The starting design was a nanobody that lay across the β-strands and adjoining loops of an acyl-CoA thioesterase from unclassified Caldilineaceae.

Target sequence: MARNAQIDVAVQFSETDLMGVAHHAAWVTWLEMGRLALIDGSGLPYTEIARTHHLSVVSVSLRIRRPLVFGDVARITTVLDNVGSRKVCFAYELHHKHSGVLVGTGATEHVCVDLEGRSSRLPDRVVAALRHEPAQPR

Starting nanobody: QVQLVESGGGLVQPGGSLRLSCAASGFTFGSYSANWYRQVPGQGLEWVTSISVVGEEYYADSVKGRFTVSRDNPKSTVSLQMNSLKPEDTGVYYCMAVRLGPNAEDHWGQGTQVTVSS

Structure prediction before any mutation:
């Protein structure tokens, strides 16, 4: 079973345009919230990874199927799509929580970099955490 | 190539049950969101139910409590159990799969007819 996370995001007034429709930039932020929930839920929070490495975004894809407005809640399911030696990819599906309808899908690709921004291999403990290996006790 | 084939439609009396099946070939369902839509005579395409890549089930209000969606990823099938059928459920039922990932694609089946009539 692939590692996944599910979160609910309430559309904020500040995320909407003059017509009350959530701006596509807000959707990108929601994808980030989803993947951070997945990473943090692995037992290895991103803040700990970030002490030595970062997952730098290389690409973002987003397909908006139905707009969301202030007052709506988006349910975001994030799954690990692929993890390689230097890359990790996440996939996302978004449903309108109350109606259940699929409102969008997305994907993000990341490369591992050190704190100076140079390409790096993913640390073994990061790969293990993302691949559903047992978390190390603290 | 990717194909979806629906089966299990037919004629049934009000209050009856049917089980629809959607069989995929050319891929497995593991990275797909699966959905059922219906084309009701004289109306547009109506969303009925979804089952997410992680197995979360979503239902339109008009079918909630009567329909159950399920998936069997190893067998590349998605099923729709329809109970307590009403004449308003009459239509052509389509399976739709959405590939997750950077090249998201929609795949549609050909449809299967469901007729609920005395």
């Amino acid at each position: 079973m692939a590692r996944n996370a599910q979160i609910d995001v309430a559309v904020q007034f500040s995320e909407t345009d003059l017509m009350g429709v959530a701006h596509h930039a807000a959707w990108v932020t929601w994808l980030e919230m989803g993947r951070l929930a997945l990473i943090d839920g692995s037992g290895l929070p991103y803040t700990e990874i970030a002490r030595t490495h970062h997952l730098s975004v290389v690409s973002v894809s987003l397909r908006i199927r139905r707009p969301l407005v202030f007052g709506d809640v988006a349910r975001i399911t994030t799954v690990l799509d692929n993890v390689g030696s230097r890359k990790v990819c996440f996939a996302y599906e978004l449903h309108h929580k109350h109606s259940g309808v699929l409102v969008g899908t997305g994907a993000t690709e990341h490369v591992c970099v050190d704190l100076e921004g140079r390409s790096s291999r993913l640390p073994d403990r990061v790969v293990a955490a993302l691949r559903h290996e047992p978390a190390q006790p603290r | 190539q990717v194909q979806l084939v629906e089966s299990g439609g037919g004629l049934v009396q009000p209050g009856g049950s049917l089980r629809l099946s959607c069989a995929a070939s050319g891929f497995t369902f593991g990275s797909y969101s699966a959905n059922w839509y219906r084309q009701v005579p004289g109306q547009g395409l109506e969303w009925v139910t979804s089952i997410s890549v992680v197995g979360e089930e979503y239902y339109a209000d008009s079918v909630k409590g009567r329909f159950t969606v399920s998936r069997d990823n190893p067998k590349s099938t998605v099923s729709l159990q329809m109970n307590s059928l009403k004449p308003e459920d009459t239509g052509v039922y389509y399976c739709m799969a959405v590939r997750l990932g950077p090249n998201a694609e929609d795949h549609w089946g050909q449809g299967t007819q469901v007729t609920v009539s005395s």

All structures and effects described here were predicted computationally, and none was confirmed by experiment. Numbering runs sequentially along each chain and follows no antibody scheme.

The nanobody hydrogen-bonded to target E93 through S33 in CDR1 and through a backbone bond at V53 in CDR2. Also in CDR2, V54 rested on target N4 and T77, E56 paired with target Q6 and R75, and Y58 lay against target H95 and G100. Framework W47 covered the target loop from S99 to V101. In CDR3, L100 met target E93 and T105, P102 sat on target A107, and D106 formed salt bridges with target R63 and R65.

## Design 1: positions 52 and 54

S to V at position 52, together with V to Y at position 54, scored far below the start. In CDR2, S52 had grazed target E93 while V54 fitted against target N4 and T77. The mutant could not be placed reliably. Losing a hydroxyl near the acid or adding a bulky ring could each have been responsible.

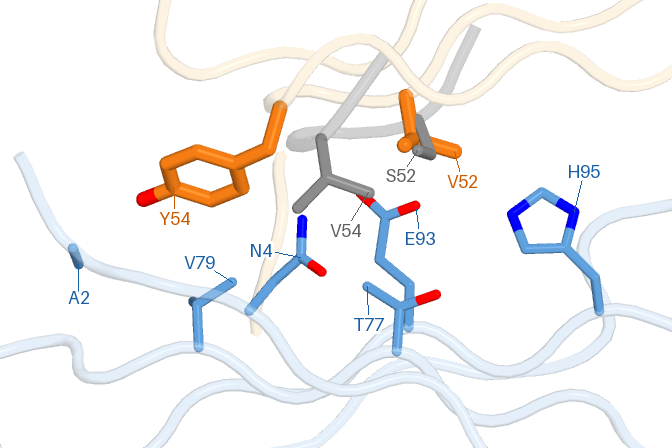
Binder mutations S to V at 52 and V to Y at 54 near target N4, T77 and E93, with old side chains gray, new ones orange and target residues blue. Here and below, any dashes link polar atoms that lie close in one sampled model; some don't hold up in repeat predictions, and the text doesn't count them.

## Design 2: position 98

V to Y at position 98 was predicted to weaken binding greatly. This CDR3 valine had only brushed target R65, L102 and T105, yet tyrosine left no convincing binding mode. Light contact apparently did not mean there was room for a ring.

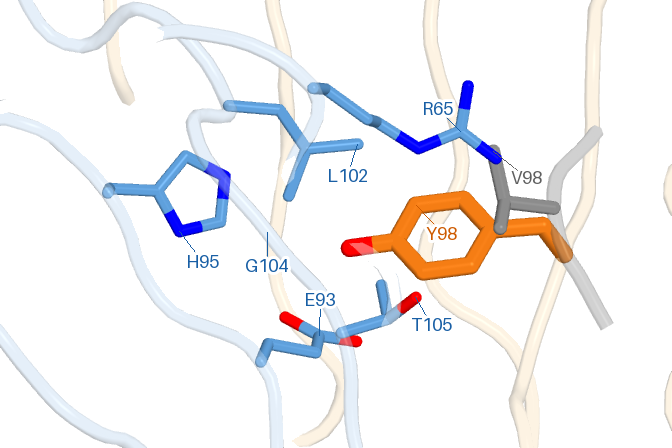
V to Y at binder position 98, among target R65, L102 and T105.

## Design 3: positions 33 and 58

Combining S to G at position 33 with Y to M at position 58 put the score far below the start. The mutations removed both the serine that bonded to target E93 and the ring lying on target H95 and G100. Docking became uncertain, and the two losses could not be separated.

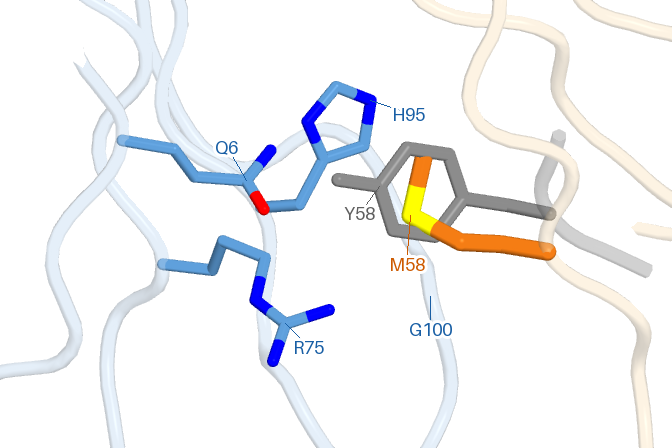
Y to M at binder position 58, near target R75, H95 and G100.

## Design 4: position 31

S to K at position 31 scored above the start, and this design became the current lead. The CDR1 serine had made no consistent contact, whereas lysine just reached target D81. A long, positive side chain near an acid plausibly added attraction, although the contact was slight in this model.

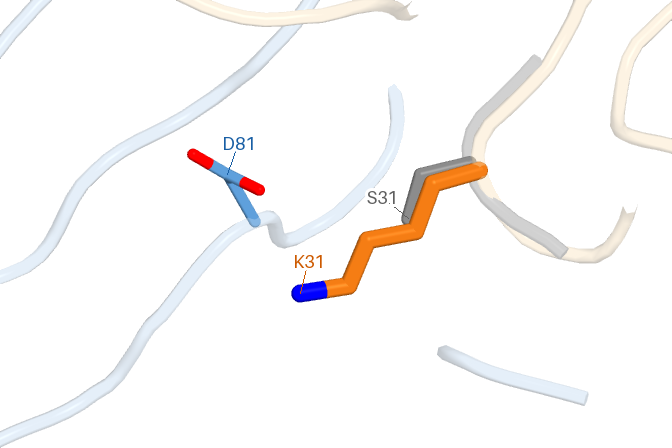
S to K at binder position 31, beside target D81.

## Design 5: position 58

With K31 carried forward, Y to D at position 58 was predicted to weaken binding sharply. Tyrosine had offered a broad face to target H95 and G100, and with aspartate the nanobody found no dependable placement. A short, charged group was probably unable to cover that patch.

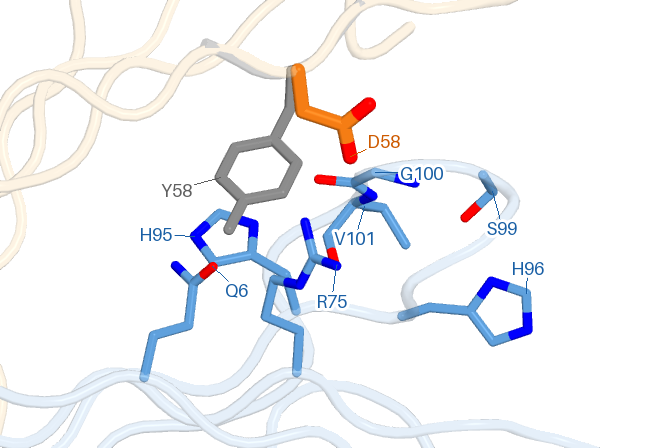
Y to D at binder position 58, laid onto the earlier pose near target H95 and G100.

## Design 6: position 106

D to I at position 106 scored far below the current lead. The CDR3 aspartate had paired with target R63 and R65, whose charges a hydrocarbon side chain cannot balance. No trustworthy complex emerged, suggesting that these salt bridges helped anchor the loop.

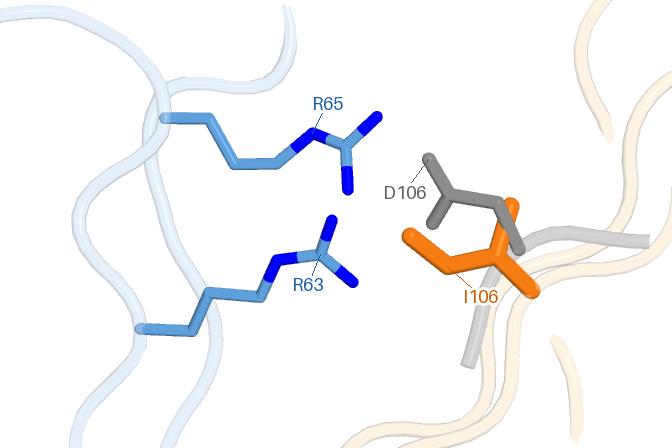
D to I at binder position 106, overlaid on the earlier pose with target R63 and R65.

## Design 7: positions 50 and 58

S to M at position 50 came with Y to D at position 58, and predicted binding was much weaker. In CDR2, S50 had skimmed target H95, which the Y58 ring also contacted. The mutant's orientation was unresolved. Since D58 alone had already been damaging, this said little about methionine.

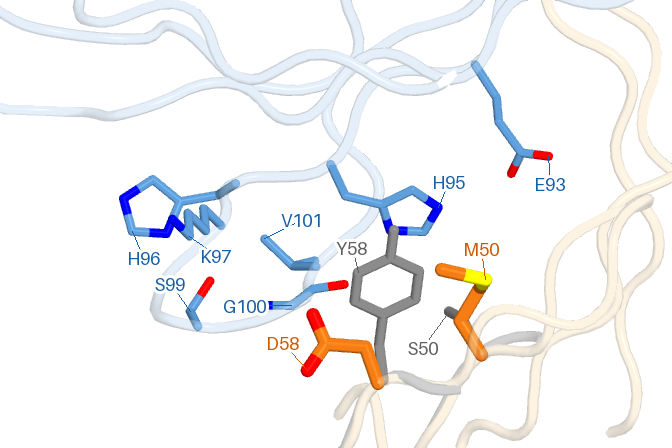
Binder mutations S to M at 50 and Y to D at 58, placed on the earlier pose near target E93, H95 and G100.

## Design 8: position 59

Y to R at position 59 scored about level with the current lead and was not kept. Both side chains made only glancing contact with target S99. Unlike its neighbour Y58, this CDR2 residue seemed to contribute little to the interface.

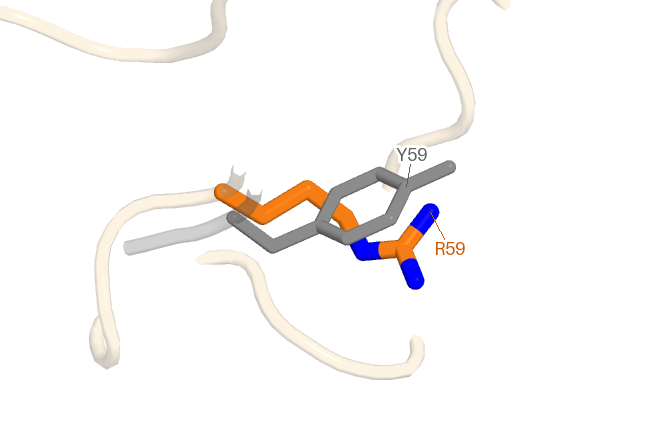
Y to R at binder position 59, with no target residue close enough to draw.

## Design 9: position 100

A large drop in predicted binding followed L to Y at position 100. Leucine had nestled against target E93 and T105, while the tyrosine version could not be docked with confidence. The longer, rigid side chain may not have fitted between CDR3 and the target strands.

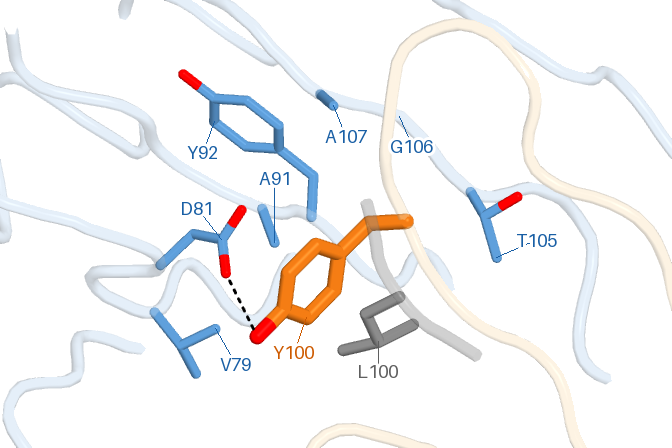
L to Y at binder position 100, near target A91, Y92 and T105.

## Design 10: position 104

A to F at position 104 was predicted to strengthen binding and joined K31 in the current lead. Alanine had scarcely reached target R63 and T105. Phenylalanine spread over both, and over target S61, L62 and G106. Elsewhere in CDR3, V98 settled onto target R65 and L102, and L100 onto target A91. The ring seemed to cover unused surface and help seat the whole loop.

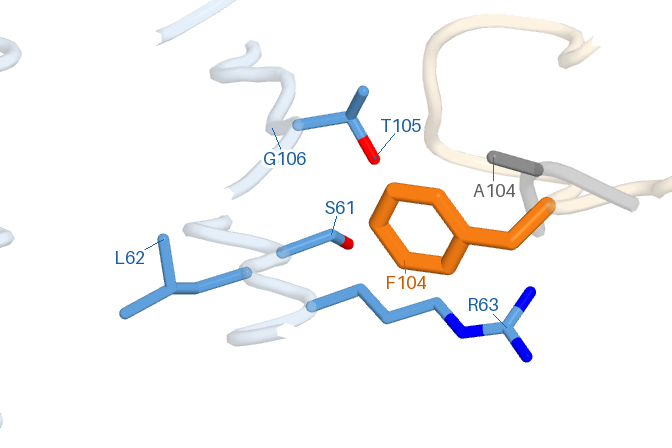
A to F at binder position 104, with target S61, L62, R63, T105 and G106.

## Design 11: positions 34 and 100

A to M at position 34 plus L to V at position 100 scored above the current lead, and both were carried forward. Position 34 in CDR1 had no steady target contact before or after. V100 kept target A91 and E93 and traded target T105 for Y92, while the binder's F104 drew away from target T105 and G106. A compact, branched residue may have suited the strands better, but methionine could also have helped from within the nanobody.

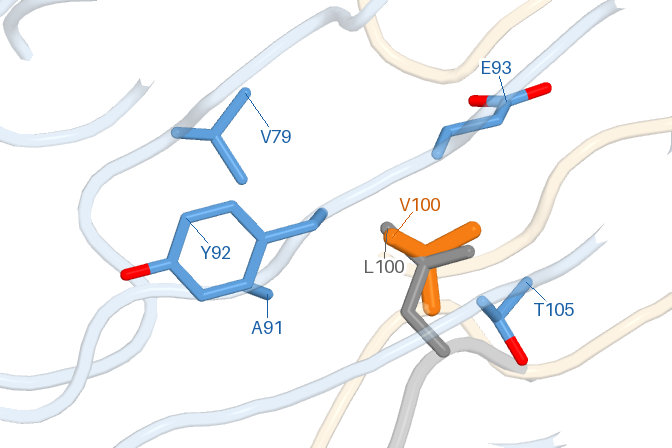
L to V at binder position 100, with target A91, Y92, E93 and T105.

## Design 12: positions 53 and 96

Pairing V to A at position 53 with M to F at position 96 scored far below the current lead. A53 preserved the backbone hydrogen bond to target E93, and F96 in CDR3 pressed against target R65, which methionine had hardly touched. However, the binder's E56 lost its salt bridge to target R75. That loss may have outweighed the new packing, though neither mutation could be singled out.

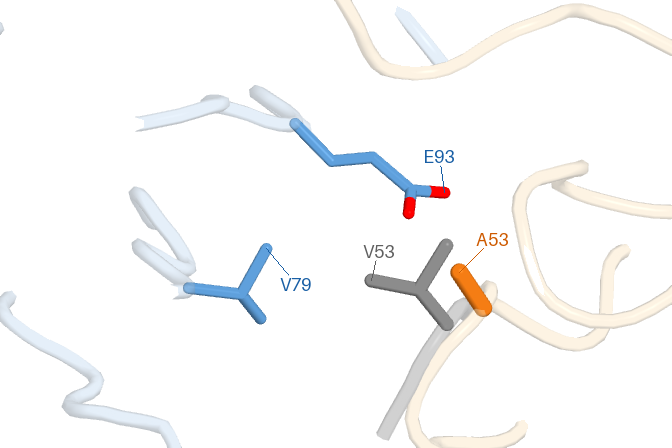
V to A at binder position 53, near target V79 and E93.

## Design 13: position 106

D to N at position 106 was predicted to weaken binding severely. Asparagine hydrogen-bonded to target R65, but the salt bridges to target R63 and R65 were gone, as was the packing of binder V98 on that same R65. With a similarly shaped amide faring poorly, as isoleucine had, the negative charge was probably what mattered.

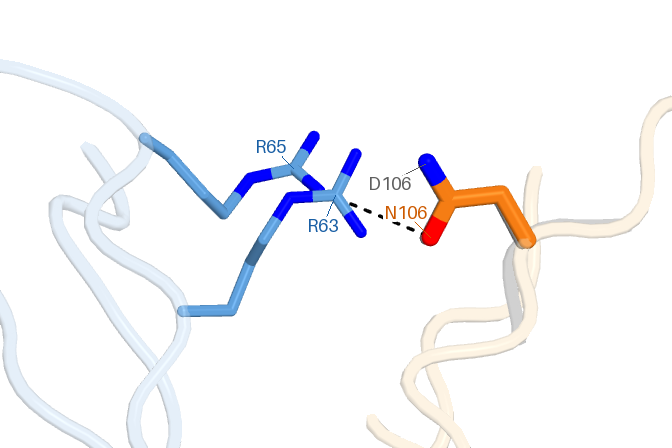
D to N at binder position 106, beside target R63 and R65.

## Design 14: positions 58 and 100

The design with Y to R at position 58 and V to Y at position 100 scored far below the current lead. By now Y58 lay against target R75 as well as H95 and G100, and V100 against target A91, Y92 and E93. The mutant had no reliable pose. Arginine may have been repelled by target R75, and tyrosine at 100 had already been costly alone.

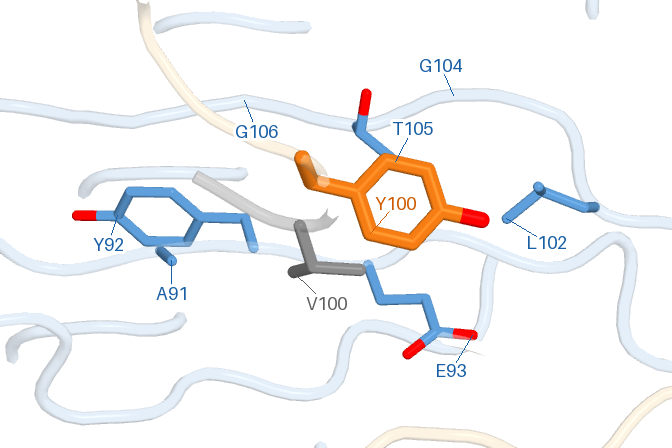
V to Y at binder position 100, superposed on the earlier pose near target A91, Y92 and E93.

## Design 15: position 104

F to L at position 104 left predicted binding about unchanged, so phenylalanine stayed. Where the ring had covered target S61, L62 and R63, leucine merely grazed the arginine. Binder N103 gained contact with target R63, while W47 lost target S99 and P102 lost target A107. The thinner contacts did not readily explain the level score.

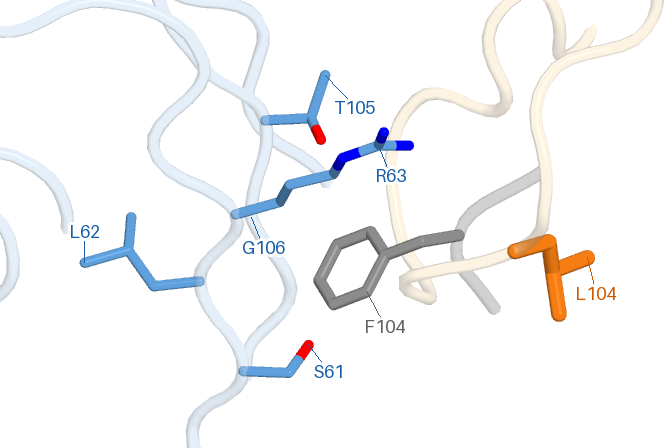
F to L at binder position 104, near target S61, L62 and R63.

## Design 16: position 52

S to D at position 52 sent the score far below the current lead. Replacing the small, neutral serine put a negative charge close to target E93. Binder V53 lost its backbone hydrogen bond to that glutamate, and W47 slipped off target S99. Repulsion was the likely cause, and a new backbone bond between binder F104 and target R63 did not compensate.

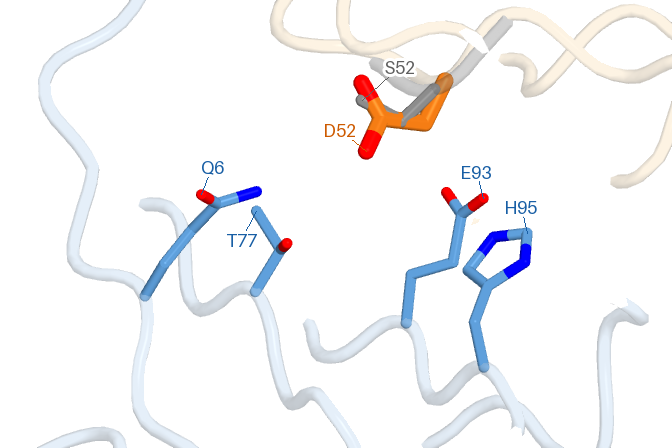
S to D at binder position 52, near target T77, E93 and H95.

## Design 17: position 31

With K to Y at position 31, binding was predicted to be much weaker. In the current lead, lysine now formed a salt bridge with target D81 and a hydrogen bond to its backbone. Tyrosine managed only a faint touch, supporting the idea that this site rewarded positive charge more than size.

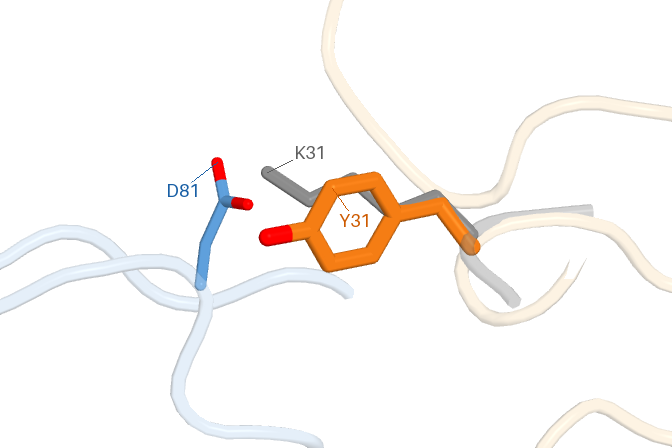
K to Y at binder position 31, beside target D81.

## Design 18: positions 58 and 101

Y to I at position 58 and G to R at position 101 together scored far below the current lead. Isoleucine removed the ring from target R75, H95 and G100. Arginine added bulk where the CDR3 glycine had passed close to target D81, A91, G106 and A107. No credible arrangement was found, and either mutation might have accounted for that.

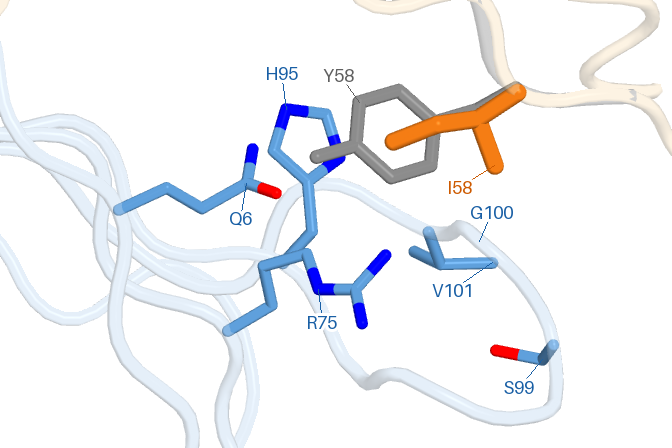
Y to I at binder position 58, laid onto the earlier pose near target R75, H95 and G100.

## The final design

The best overall was design 11, which scored far above the start. It carried S to K at position 31, A to M at position 34, L to V at position 100 and A to F at position 104. Its interface was confidently predicted and included a further salt bridge, from binder R99 to target D81.

Final nanobody: QVQLVESGGGLVQPGGSLRLSCAASGFTFGKYSMNWYRQVPGQGLEWVTSISVVGEEYYADSVKGRFTVSRDNPKSTVSLQMNSLKPEDTGVYYCMAVRVGPNFEDHWGQGTQVTVSS

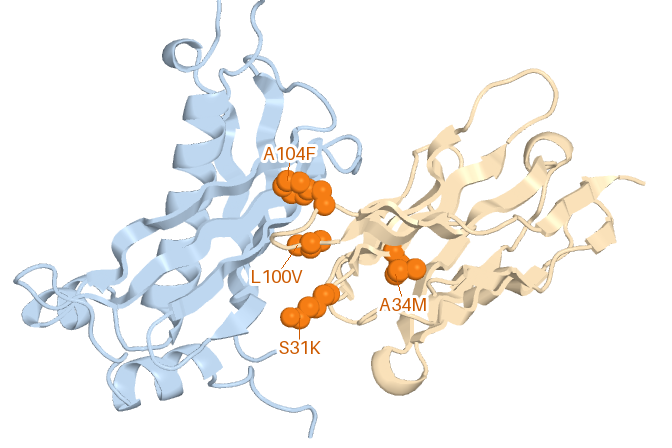
The whole final complex, with the target pale blue, the binder pale orange and side chains that differ from the start as orange spheres.

## What the target wanted

The predictions favored complementary charges around a closely packed centre. On the binder, that meant an acid at 106 for target R63 and R65, and lysine at 31 for target D81. Binder E56 and R99 added salt bridges and W47 and P102 added packing, though none of these was mutated. Around target E93, the best design kept small, neutral serines at 33 and 52 and the backbone bond at 53.

For packing, the predictions favored tyrosine at binder position 58, aliphatic residues at 98 and 100, and a hydrophobic side chain larger than alanine at 104, where phenylalanine and leucine scored alike. They argued against neutralizing binder D106, placing an acid at 52 or 58, and putting tyrosine at 31, 98 or 100.